The target is an RxLR effector protein from Phytophthora, and the binder is a 78-residue minibinder.

Target sequence: MTVWSRLKFSDNVDNALSSGKLGMFSKYIAKYYPNNVKSVLERFTVKYGEDAVAKALVTATNKGTMKDFASKLQTQQLEGCRKVIVLSKYVNLFNGKNPQDKTQLFSVMKNGFGGDGGLARMVTAARRVGDPEIELTAKQYQKGLFKQWFAGDIKPENVYAKFLNGKEGHMEKAIVAQYKAHYDKQMNPQVYTFNDPRRS
Starting binder, the first template: MSEEFKRLLHALLSEVADKFAEIFSEIFESGFIDPEEMERLLEAVEILKNGDSSPEEKFKSFSFLMQQSDKLIEKLEQ

In silico complex, binder last:
């Protein structure tokens, strides 16, 4: 078949199954050979072997299902963080007339989340919920945590090893970048007049 | 901590726990969670739903579910 041979499907069956060439070939067969006893599947079976095609189809199905589960679980993580932040805000509004009650809640949350790193991850995740009021509240907890780190002379580059178990994923990089912004502001605060050299 | 905070924490985290359990059950039925891992996940869910659990115990269990969720997401996205 000239069209089949001209498309030059990858020798890797997984790449061929995910290729836009498969869509083009399927449309061609549907248009010009609607009653063809040879199907797109038969062509793939001849090229790659029945066992390889079957394994690749199962793998592709499993990958789609696994990505759906990961998305559901990530959404639930964000909603859980959101609820914890909302609750802490209401507690501060209704019971937080005593500064020691606020300090106790912060310590209990930090201890429960497994220390500074765990709390940092939780509040950073809550900032991504897309709710401006939740983001503002999460920023306040984060700022409190960053103030403690700054007072303890923790440099931004040392946060990975000290609090994040040496992990440098997207979440950890976001935490360190946000702390670096805080750190740099504390080292070079805004002056009364911008760029006034008499203040430095 | 105030008793009002404890009641609100319990109500909210019970709802969170139910949703986690639902999602974990779907993943477990699809074969991506070991039975021993599922038992530990459900134990943490039960701590969140237990009215007698302290706020610290609830946050610890919630953090455990978050950490295990991160591990599962990493495995699911391979």
């Amino acid at each position: 078949m000239t069209v089949w041979s001209r498309l030059k499907f990858s020798d890797n069956v997984d790449n061929a199954l995910s290729s836009g060439k498969l869509g083009m070939f399927s449309k061609y067969i549907a248009k010009y050979y609607p009653n063809n006893v040879k199907s797109v599947l038969e062509r793939f079976t001849v090229k790659y072997g029945e066992d390889a095609v079957a394994k690749a189809l199962v793998t592709a199905t499993n990958k789609g299902t696994m990505k759906d589960f990961a998305s559901k679980l990530q959404t639930q993580q964000l909603e859980g963080c959101r609820k914890v932040i909302v609750l802490s805000k209401y507690v501060n509004l209704f019971n937080g007339k005593n500064p020691q009650d606020k300090t106790q809640l912060f310590s209990v949350m930090k201890n429960g989340f497994g220390g500074d790193g765990g709390l940092a991850r939780m509040v950073t995740a809550a900032r991504r919920v897309g709710d401006p009021e939740i983001e503002l509240t999460a920023k306040q907890y984060q700022k409190g945590l960053f103030k403690q780190w700054f007072a303890g002379d923790i440099k931004p580059e040392n946060v990975y090893a000290k609090f994040l178990n040496g992990k440098e994923g997207h979440m950890e990089k976001a935490i360190v970048a946000q702390y670096k912004a805080h750190y740099d502001k504390q080292m070079n605060p805004q002056v009364y007049t911008f760029n006034d050299p008499r203040r430095s | 901590m105030s008793e009002e905070f404890k009641r609100l924490l319990h109500a909210l985290l019970s709802e969170v726990a139910d949703k986690f359990a639902e999602i974990f059950s779907e993943i477990f039925e699809s074969g991506f969670i070991d039975p021993e891992e599922m038992e530990r996940l459900l134990e943490a869910v039960e701590i969140l739903k237990n009215g007698d659990s302290s706020p610290e115990e609830k946050f610890k269990s919630f953090s455990f579910l978050m950490q295990q969720s991160d591990k599962l997401i990493e495995k699911l996205e391979q």

Every structure and every binding outcome here is computed, not measured: the verdicts come from a predicted interface score, and whether any of these designs really binds is unknown.

Take two swaps made together, F20Y+L76F. In the template, F20 sits on helix 1 and packs against the target's L73, Q76 and Q77. L76 is near the end of helix 3, against the target's M66, F69 and A70. Would the F20Y+L76F variant be predicted to be a stronger or a weaker candidate for binding the target?

Stronger, by prediction, and plainly so. Both swaps are carried forward into the template. F76 keeps the same target neighbors as the leucine, while Y20 now packs on Q76 alone. Elsewhere, the binder's F62 picks up the target's C81, and M66 loses a backbone hydrogen bond to Q77. A likely reason is that a larger, aromatic side chain at 76 suits the greasy patch around F69, but the two swaps came together, so neither can claim the credit.

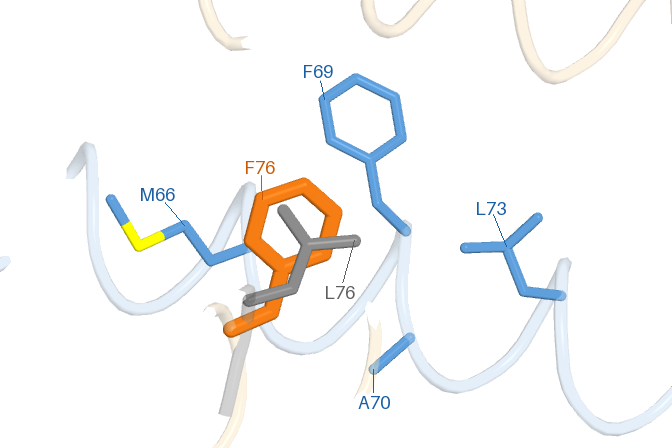
L76F in close-up, with the old side chain in gray, the new one in orange and the target's M66, F69, A70 and L73 in blue. The close-ups each come from a single predicted structure, whose polar contacts are dashed; the description keeps to bonds found in a majority of the models.

Now E26P+L72S. E26, on helix 1, packs on the target's F69 and forms a salt bridge with its K72. L72, on helix 3, packs on the target's L73. Does E26P+L72S strengthen how the binder is predicted to hold onto the target?

No, predicted binding gets much weaker, and the template stays as it was. The model no longer settles on a dependable placement for the binder, so no new contacts can be read for P26 or S72. Proline fits poorly inside a helix, which probably hurts at position 26, and serine gives up leucine's greasy surface at 72. The pair doesn't show how much each swap costs.

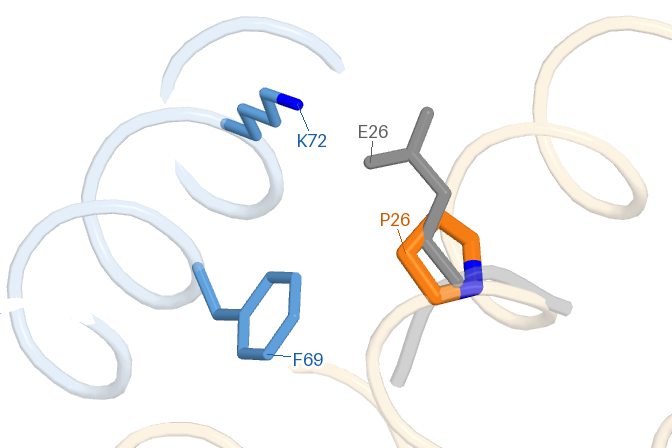
E26P in close-up, with the variant laid onto the template's pose and the target's F69 and K72 drawn.

E77 lies near the end of helix 3, where it packs on the target's A70 and hydrogen-bonds to its Q74. Swap it for leucine, E77->L. Is the E77L variant predicted to be worse at binding than the template?

No, the two are predicted to be comparable, and the template keeps E77. The hydrogen bond to Q74 is gone, but L77 still packs on A70 and also reaches the target's K67. The extra nonpolar contact may roughly pay for the lost polar one.

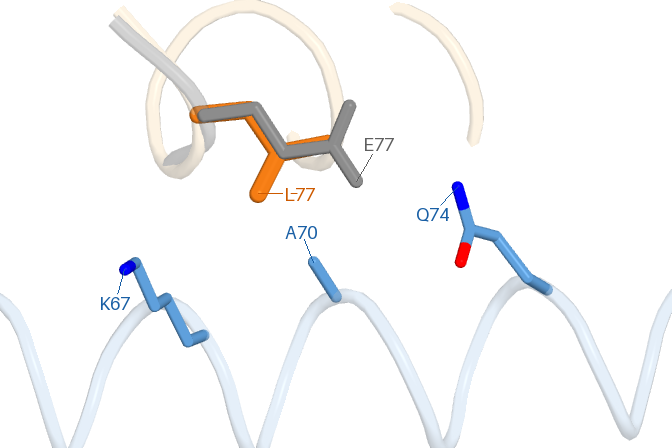
E77L in close-up, with the target's K67, A70 and Q74 drawn.

Next, S30P+K60I. S30, toward the end of helix 1, packs on the target's F69. K60, on helix 3, packs on the target's G112 and pairs with it backbone to backbone through a hydrogen bond. Is the S30P+K60I variant predicted to bind the target more tightly or more loosely than the template does?

Much more loosely, by prediction, so neither swap is kept. The whole binder shifts on the target. P30 has only a marginal contact with M122, and I60 ends up against L22, S26 and V40, a different part of the surface. The binder's M1 loses L105, E26 loses F69 and F62 loses C81. Proline's poor fit in a helix is one plausible cause, but the isoleucine came with it, and the two can't be separated here.

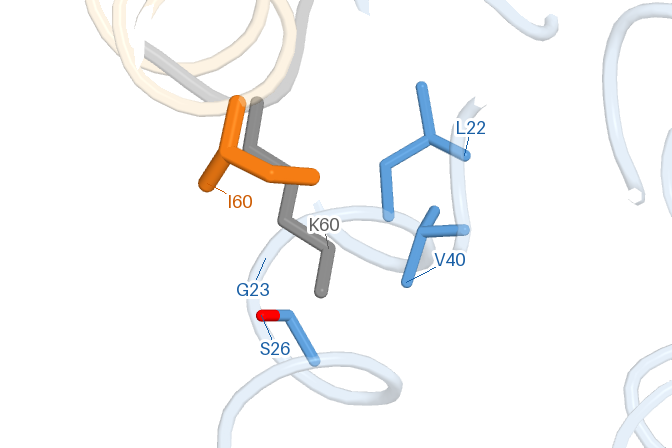
K60I in close-up, with the template laid onto the variant's pose and the target's L22, G23, S26 and V40 drawn.

Now F59Y+E77L. F59, on helix 3, packs on the target's V84, V108, M109, G112 and F113. E77 has the contacts described earlier, with A70 and Q74. Does F59Y+E77L make this binder stickier to the target, by prediction?

No, it is predicted to be about equally sticky, and the template is unchanged. Y59 touches the same target residues as the phenylalanine did, and L77 again trades the hydrogen bond to Q74 for packing on K67 and A70. Since E77L alone also came out level, F59Y seems to add or cost little. Tyrosine keeps the aromatic ring, which is probably what this pocket mostly uses.

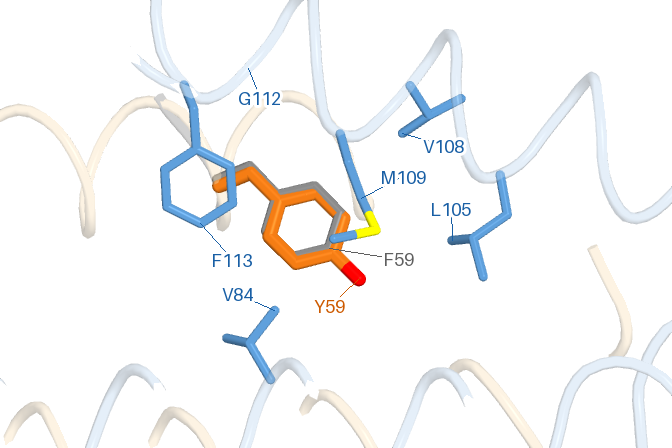
F59Y in close-up, with the target's V84, L105, V108, M109, G112 and F113 drawn.

Two helix 1 positions change at once in I23Q+E26Q. I23 packs on the target's K72, L73 and Q76; E26 packs on F69 and has its salt bridge with K72. Would this variant be predicted to be a stronger or a weaker candidate?

Neither; it is predicted to be equivalent, and the template stays put. Q23 keeps all of isoleucine's neighbors, and its side chain adds a hydrogen bond to the backbone of K72. Q26 has lost the salt bridge and only grazes F69 and K72. Elsewhere, the binder's M66 gains M122. Glutamine is polar but long enough to keep packing at 23, which may balance what is lost at 26.

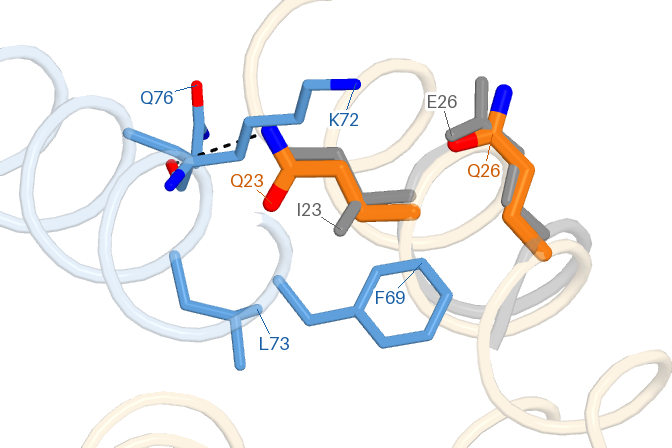
I23Q and E26Q in close-up, with the target's F69, K72, L73 and Q76 drawn.

Consider Y20F+F62N. Y20 packs on the target's Q76. F62, in the middle of helix 3, packs on G80, C81, V84 and F113. Does Y20F+F62N strengthen the binder's predicted hold on the target?

No, predicted binding gets far weaker, and neither swap is adopted. F20 touches L73 as well as Q76, so that side of the interface looks intact. N62 gives up the whole set of packing contacts and has instead a side-chain hydrogen bond to the backbone of the target's G112. The likelier culprit is asparagine, small and polar where a large greasy ring had been, though the pair was not tested apart.

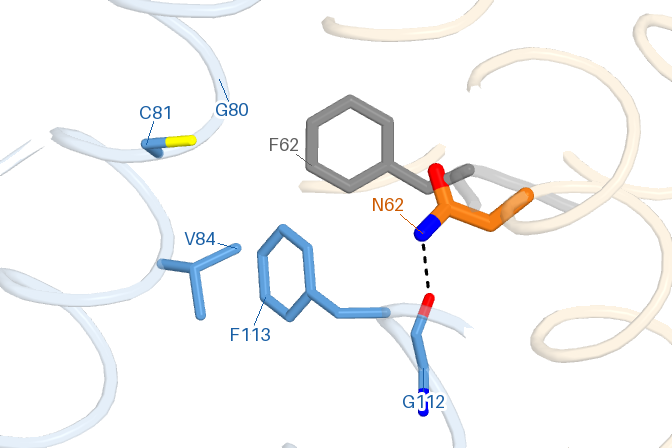
F62N in close-up, with the target's G80, C81, V84, G112 and F113 drawn.

Position 26 again, this time alone: E26->V. The glutamate still packs on the target's F69 and pairs with the positive charge of K72. Is the E26V variant predicted to be worse at binding than the template?

No, they are predicted to be comparable, and E26 remains in the template. V26 holds onto F69 but has no partner in K72. So the salt bridge seems to contribute little overall, perhaps because a nonpolar side chain beside F69 makes up for it.

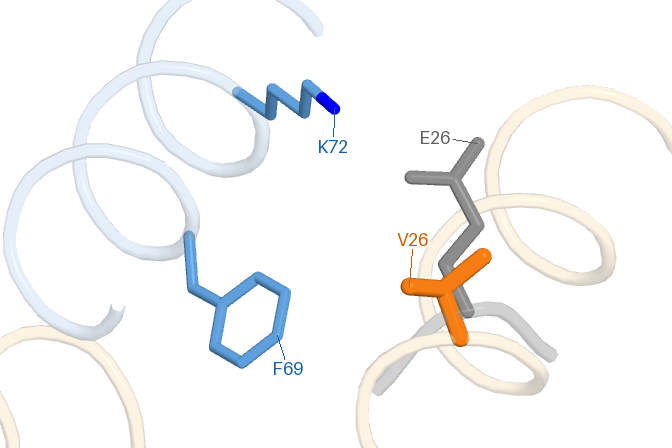
E26V in close-up, with the target's F69 and K72 drawn.

What about M1L+E26Y? M1, in the loop before helix 1, makes a backbone hydrogen bond to the target's Q104 and packs on Q104, L105 and V108. E26 is as before, on F69 and K72. Is the variant predicted to bind more tightly or more loosely than the template?

More tightly, by prediction, and plainly so. L1 and Y26 both join the template. L1 keeps the backbone hydrogen bond to Q104 and its packing on L105, but not the contact with V108. Y26 packs on both F69 and K72. A broad aromatic side chain next to F69 is a reasonable explanation, especially as valine and glutamine brought no gain there, but M1L came along and may have helped.

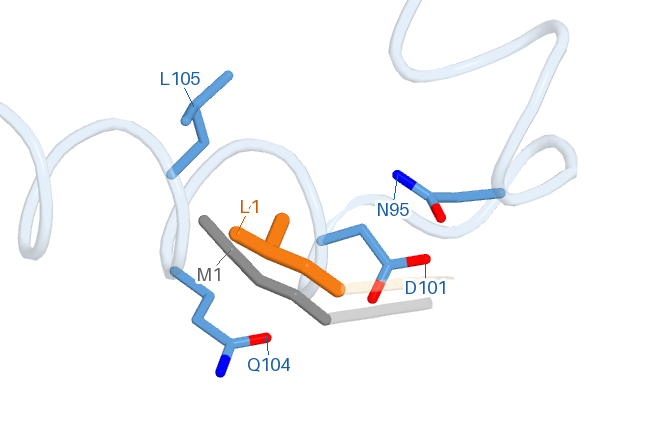
M1L in close-up, with the earlier template laid onto the variant's pose and the target's N95, D101, Q104 and L105 drawn.

Then L13I+V16K, both on helix 1. L13 makes only marginal contact with the target's V84, while V16 has a backbone hydrogen bond to Q76. Does the pair make this binder stickier, by prediction?

No, it is predicted to be far less sticky, and the template is kept. The model finds no placement it trusts, so the contacts of I13 and K16 can't be read. Lysine is the more drastic change: it puts a long, positively charged side chain where a small nonpolar one sat, and the target's own K83 is close by. That is an inference, since the swaps were not separated.

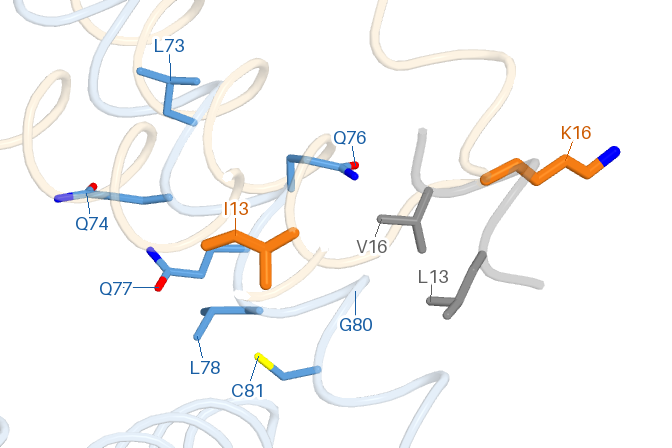
V16K and L13I in close-up, with the variant laid onto the template's pose and the target's L73, Q74, Q76, Q77, L78, G80 and C81 drawn.

K60, on helix 3, returns in a single swap, K60->S. The lysine packs on the target's G112, and the two backbones share a hydrogen bond. Would the K60S variant be predicted to be a stronger or a weaker candidate?

Neither; it is predicted to be equivalent, and K60 stays. S60 has the same packing on G112 and the same backbone hydrogen bond. The lysine's length and charge seem to matter little here, since what is shared with G112 survives without them.

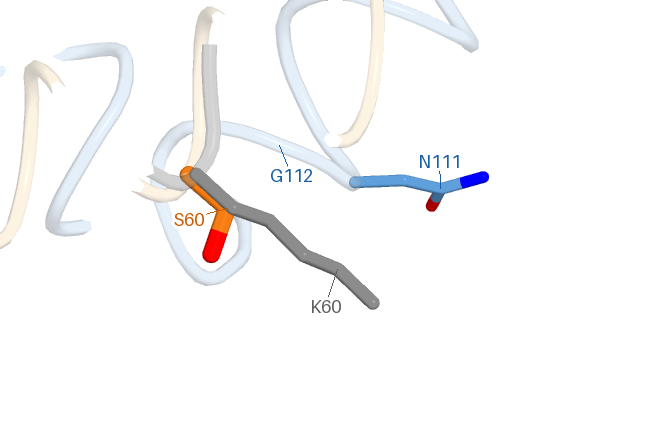
K60S in close-up, with the target's N111 and G112 drawn.

E77 packs on the target's A70 and hydrogen-bonds to Q74. Swap it for alanine this time, E77->A. Does that strengthen the predicted hold on the target?

No, predicted binding gets plainly weaker, so the template keeps E77. A77 has no lasting contact with the target, and the binder's M66 loses F113. Alanine is probably too short: leucine also lacked the hydrogen bond, yet it reached the target and held level.

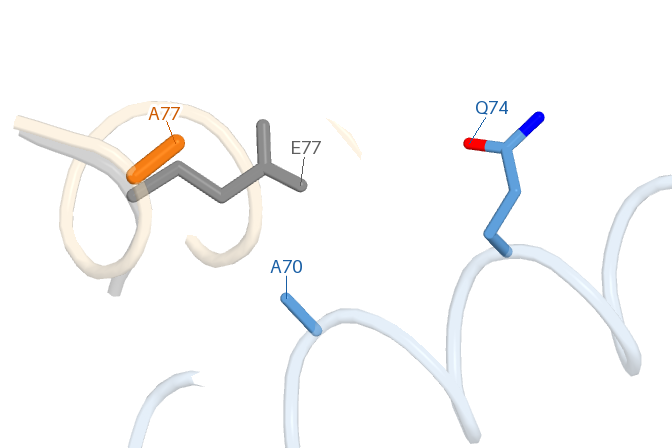
E77A in close-up, with the target's A70 and Q74 drawn.

E56 opens the helix 3 side of the interface, packing on the target's N111. Reverse its charge with E56->K. Is the E56K variant predicted to be worse at binding than the template?

Yes, much worse by prediction, and the swap is dropped. K56 only skims V108, N111 and G112, and at the far end of the helix F76 loses A70. Those changes look modest beside so large a drop. The switch from negative to positive charge may be to blame, but the contacts don't show how.

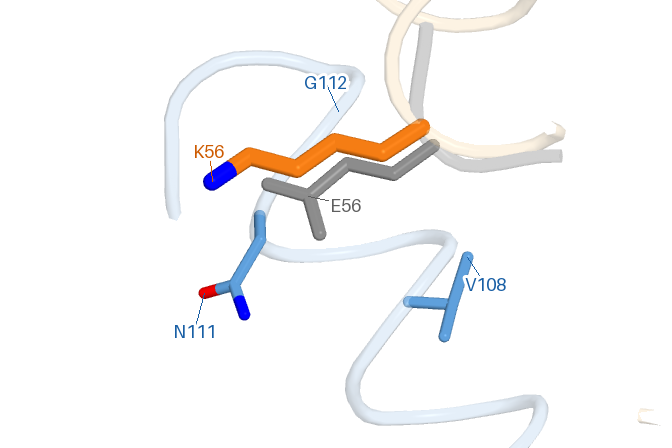
E56K in close-up, with the target's V108, N111 and G112 drawn.

I33 sits in the loop just after helix 1 and has no lasting contact with the target. Swap it for a close relative, I33->L. Is the variant predicted to bind more tightly or more loosely than the template?

More tightly, by prediction, and plainly so; L33 enters the template. Yet L33 doesn't touch the target either. Elsewhere, the binder's S69 gains L73 and F76 loses A70. These contacts don't explain the gain. An effect within the binder itself is possible, but nothing here shows it.

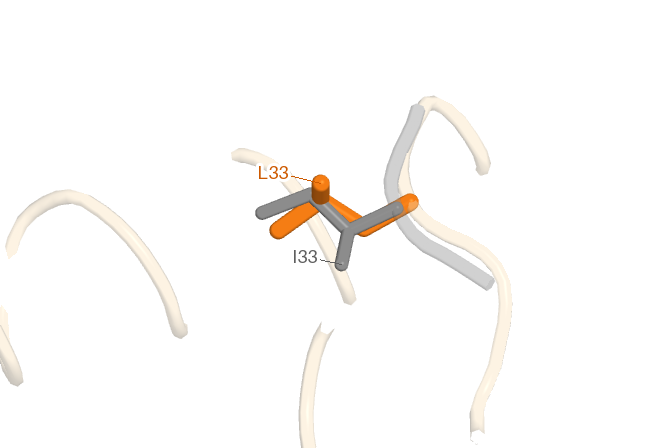
I33L in close-up, where no target residue is close enough to be drawn.

Now Y20Q+E74D. Y20, on helix 1, packs on the target's Q76. E74, on helix 3, forms a salt bridge with K167, in a loop of the target. Does Y20Q+E74D make the binder stickier, by prediction?

No, far less sticky by prediction, and the template holds. Q20 hardly meets Q76, and D74 has no lasting contact at all. The binder's V16 loses its backbone hydrogen bond to Q76, though it now packs on G80 and K83; F62 loses V84, M66 loses F113, and F76 regains A70. Glutamine lacks the aromatic ring, and aspartate is shorter than glutamate, so either could do harm. The pair doesn't say which matters more.

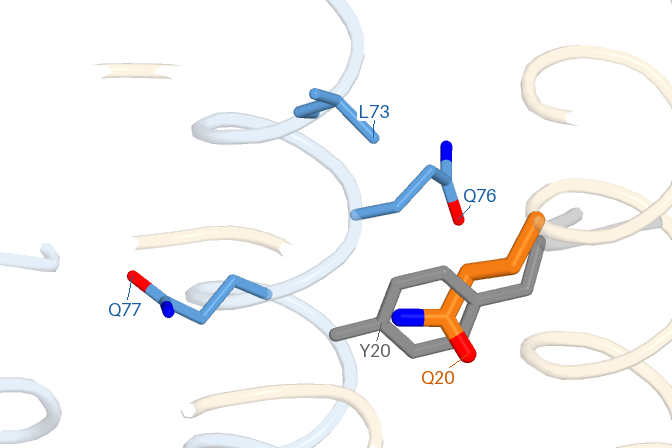
Y20Q in close-up, with the target's L73, Q76 and Q77 drawn.

Consider L41I+S63A. L41, on helix 2, has no lasting contact with the target. S63, on helix 3, packs on the target's F113 and makes a side-chain hydrogen bond to its backbone. Would this variant be predicted to be a stronger or a weaker candidate?

Neither; it is predicted to be equivalent, and neither swap is taken up. I41 stays clear of the target, like the leucine. A63 still packs on F113 but can't make the hydrogen bond, and F76 regains A70. That bond seems to be worth little on balance, perhaps because the packing on F113 remains.

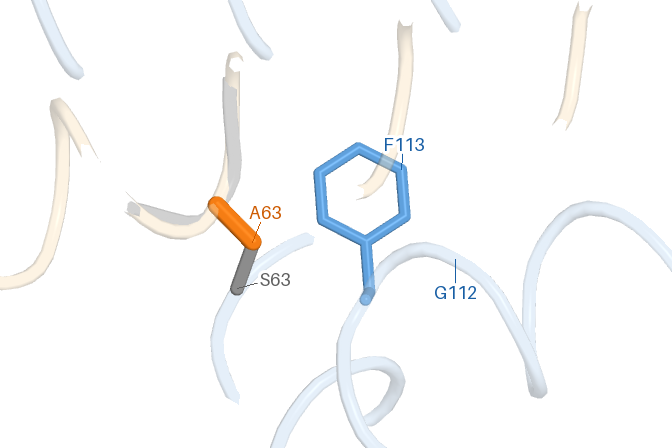
S63A in close-up, with the target's G112 and F113 drawn.

The best design overall is therefore the template that came out of I33L. It differs from the starting binder by M1L, F20Y, E26Y, I33L and L76F, and it is predicted to bind far better than that start.

Final binder: LSEEFKRLLHALLSEVADKYAEIFSYIFESGFLDPEEMERLLEAVEILKNGDSSPEEKFKSFSFLMQQSDKLIEKFEQ

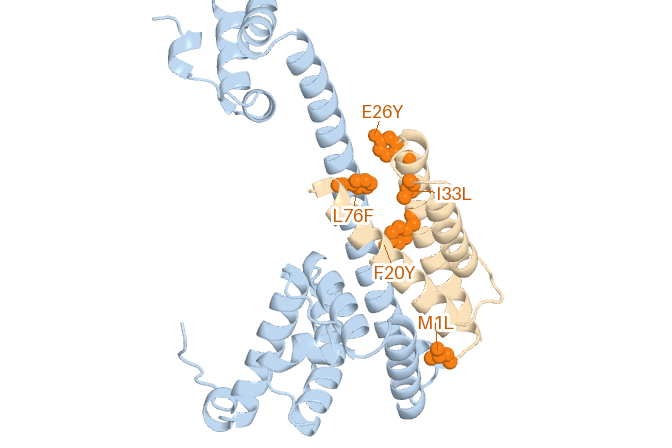
The whole final complex, with the target in pale blue, the binder in pale orange and the side chains that differ from the start shown as orange spheres.

What does this target want from a binder? The predictions favor two helices that lay nonpolar and aromatic side chains along its surface. On helix 3, positions 59 and 62 face the patch around V84 and F113. Position 59 accepts phenylalanine or tyrosine; at 62, phenylalanine is the safe choice, and asparagine came with a large loss, though in a pair. Around the target's F69, aromatics at 26 and 76 both arrived with gains, each alongside another swap. Position 26 also tolerates valine and, paired with I23Q, glutamine, so its salt bridge to K72 looks dispensable.

Some positions need reach more than a particular chemistry. At 77, glutamate and leucine do equally well, while alanine falls short. At 20, an aromatic side chain is the better bet, with the doubt that glutamine was tried only beside E74D. Keep glutamate at 56, where lysine alone was very costly, and preferably at 74, where it pairs with K167.

Other positions are forgiving: 60 takes lysine or serine, 63 serine or alanine, and 23 isoleucine or glutamine. Leucine is favored at 33 for reasons the contacts don't reveal. What to avoid is proline within helix 1 and a positive charge at 16. Both came with large predicted losses, although always in company with another swap.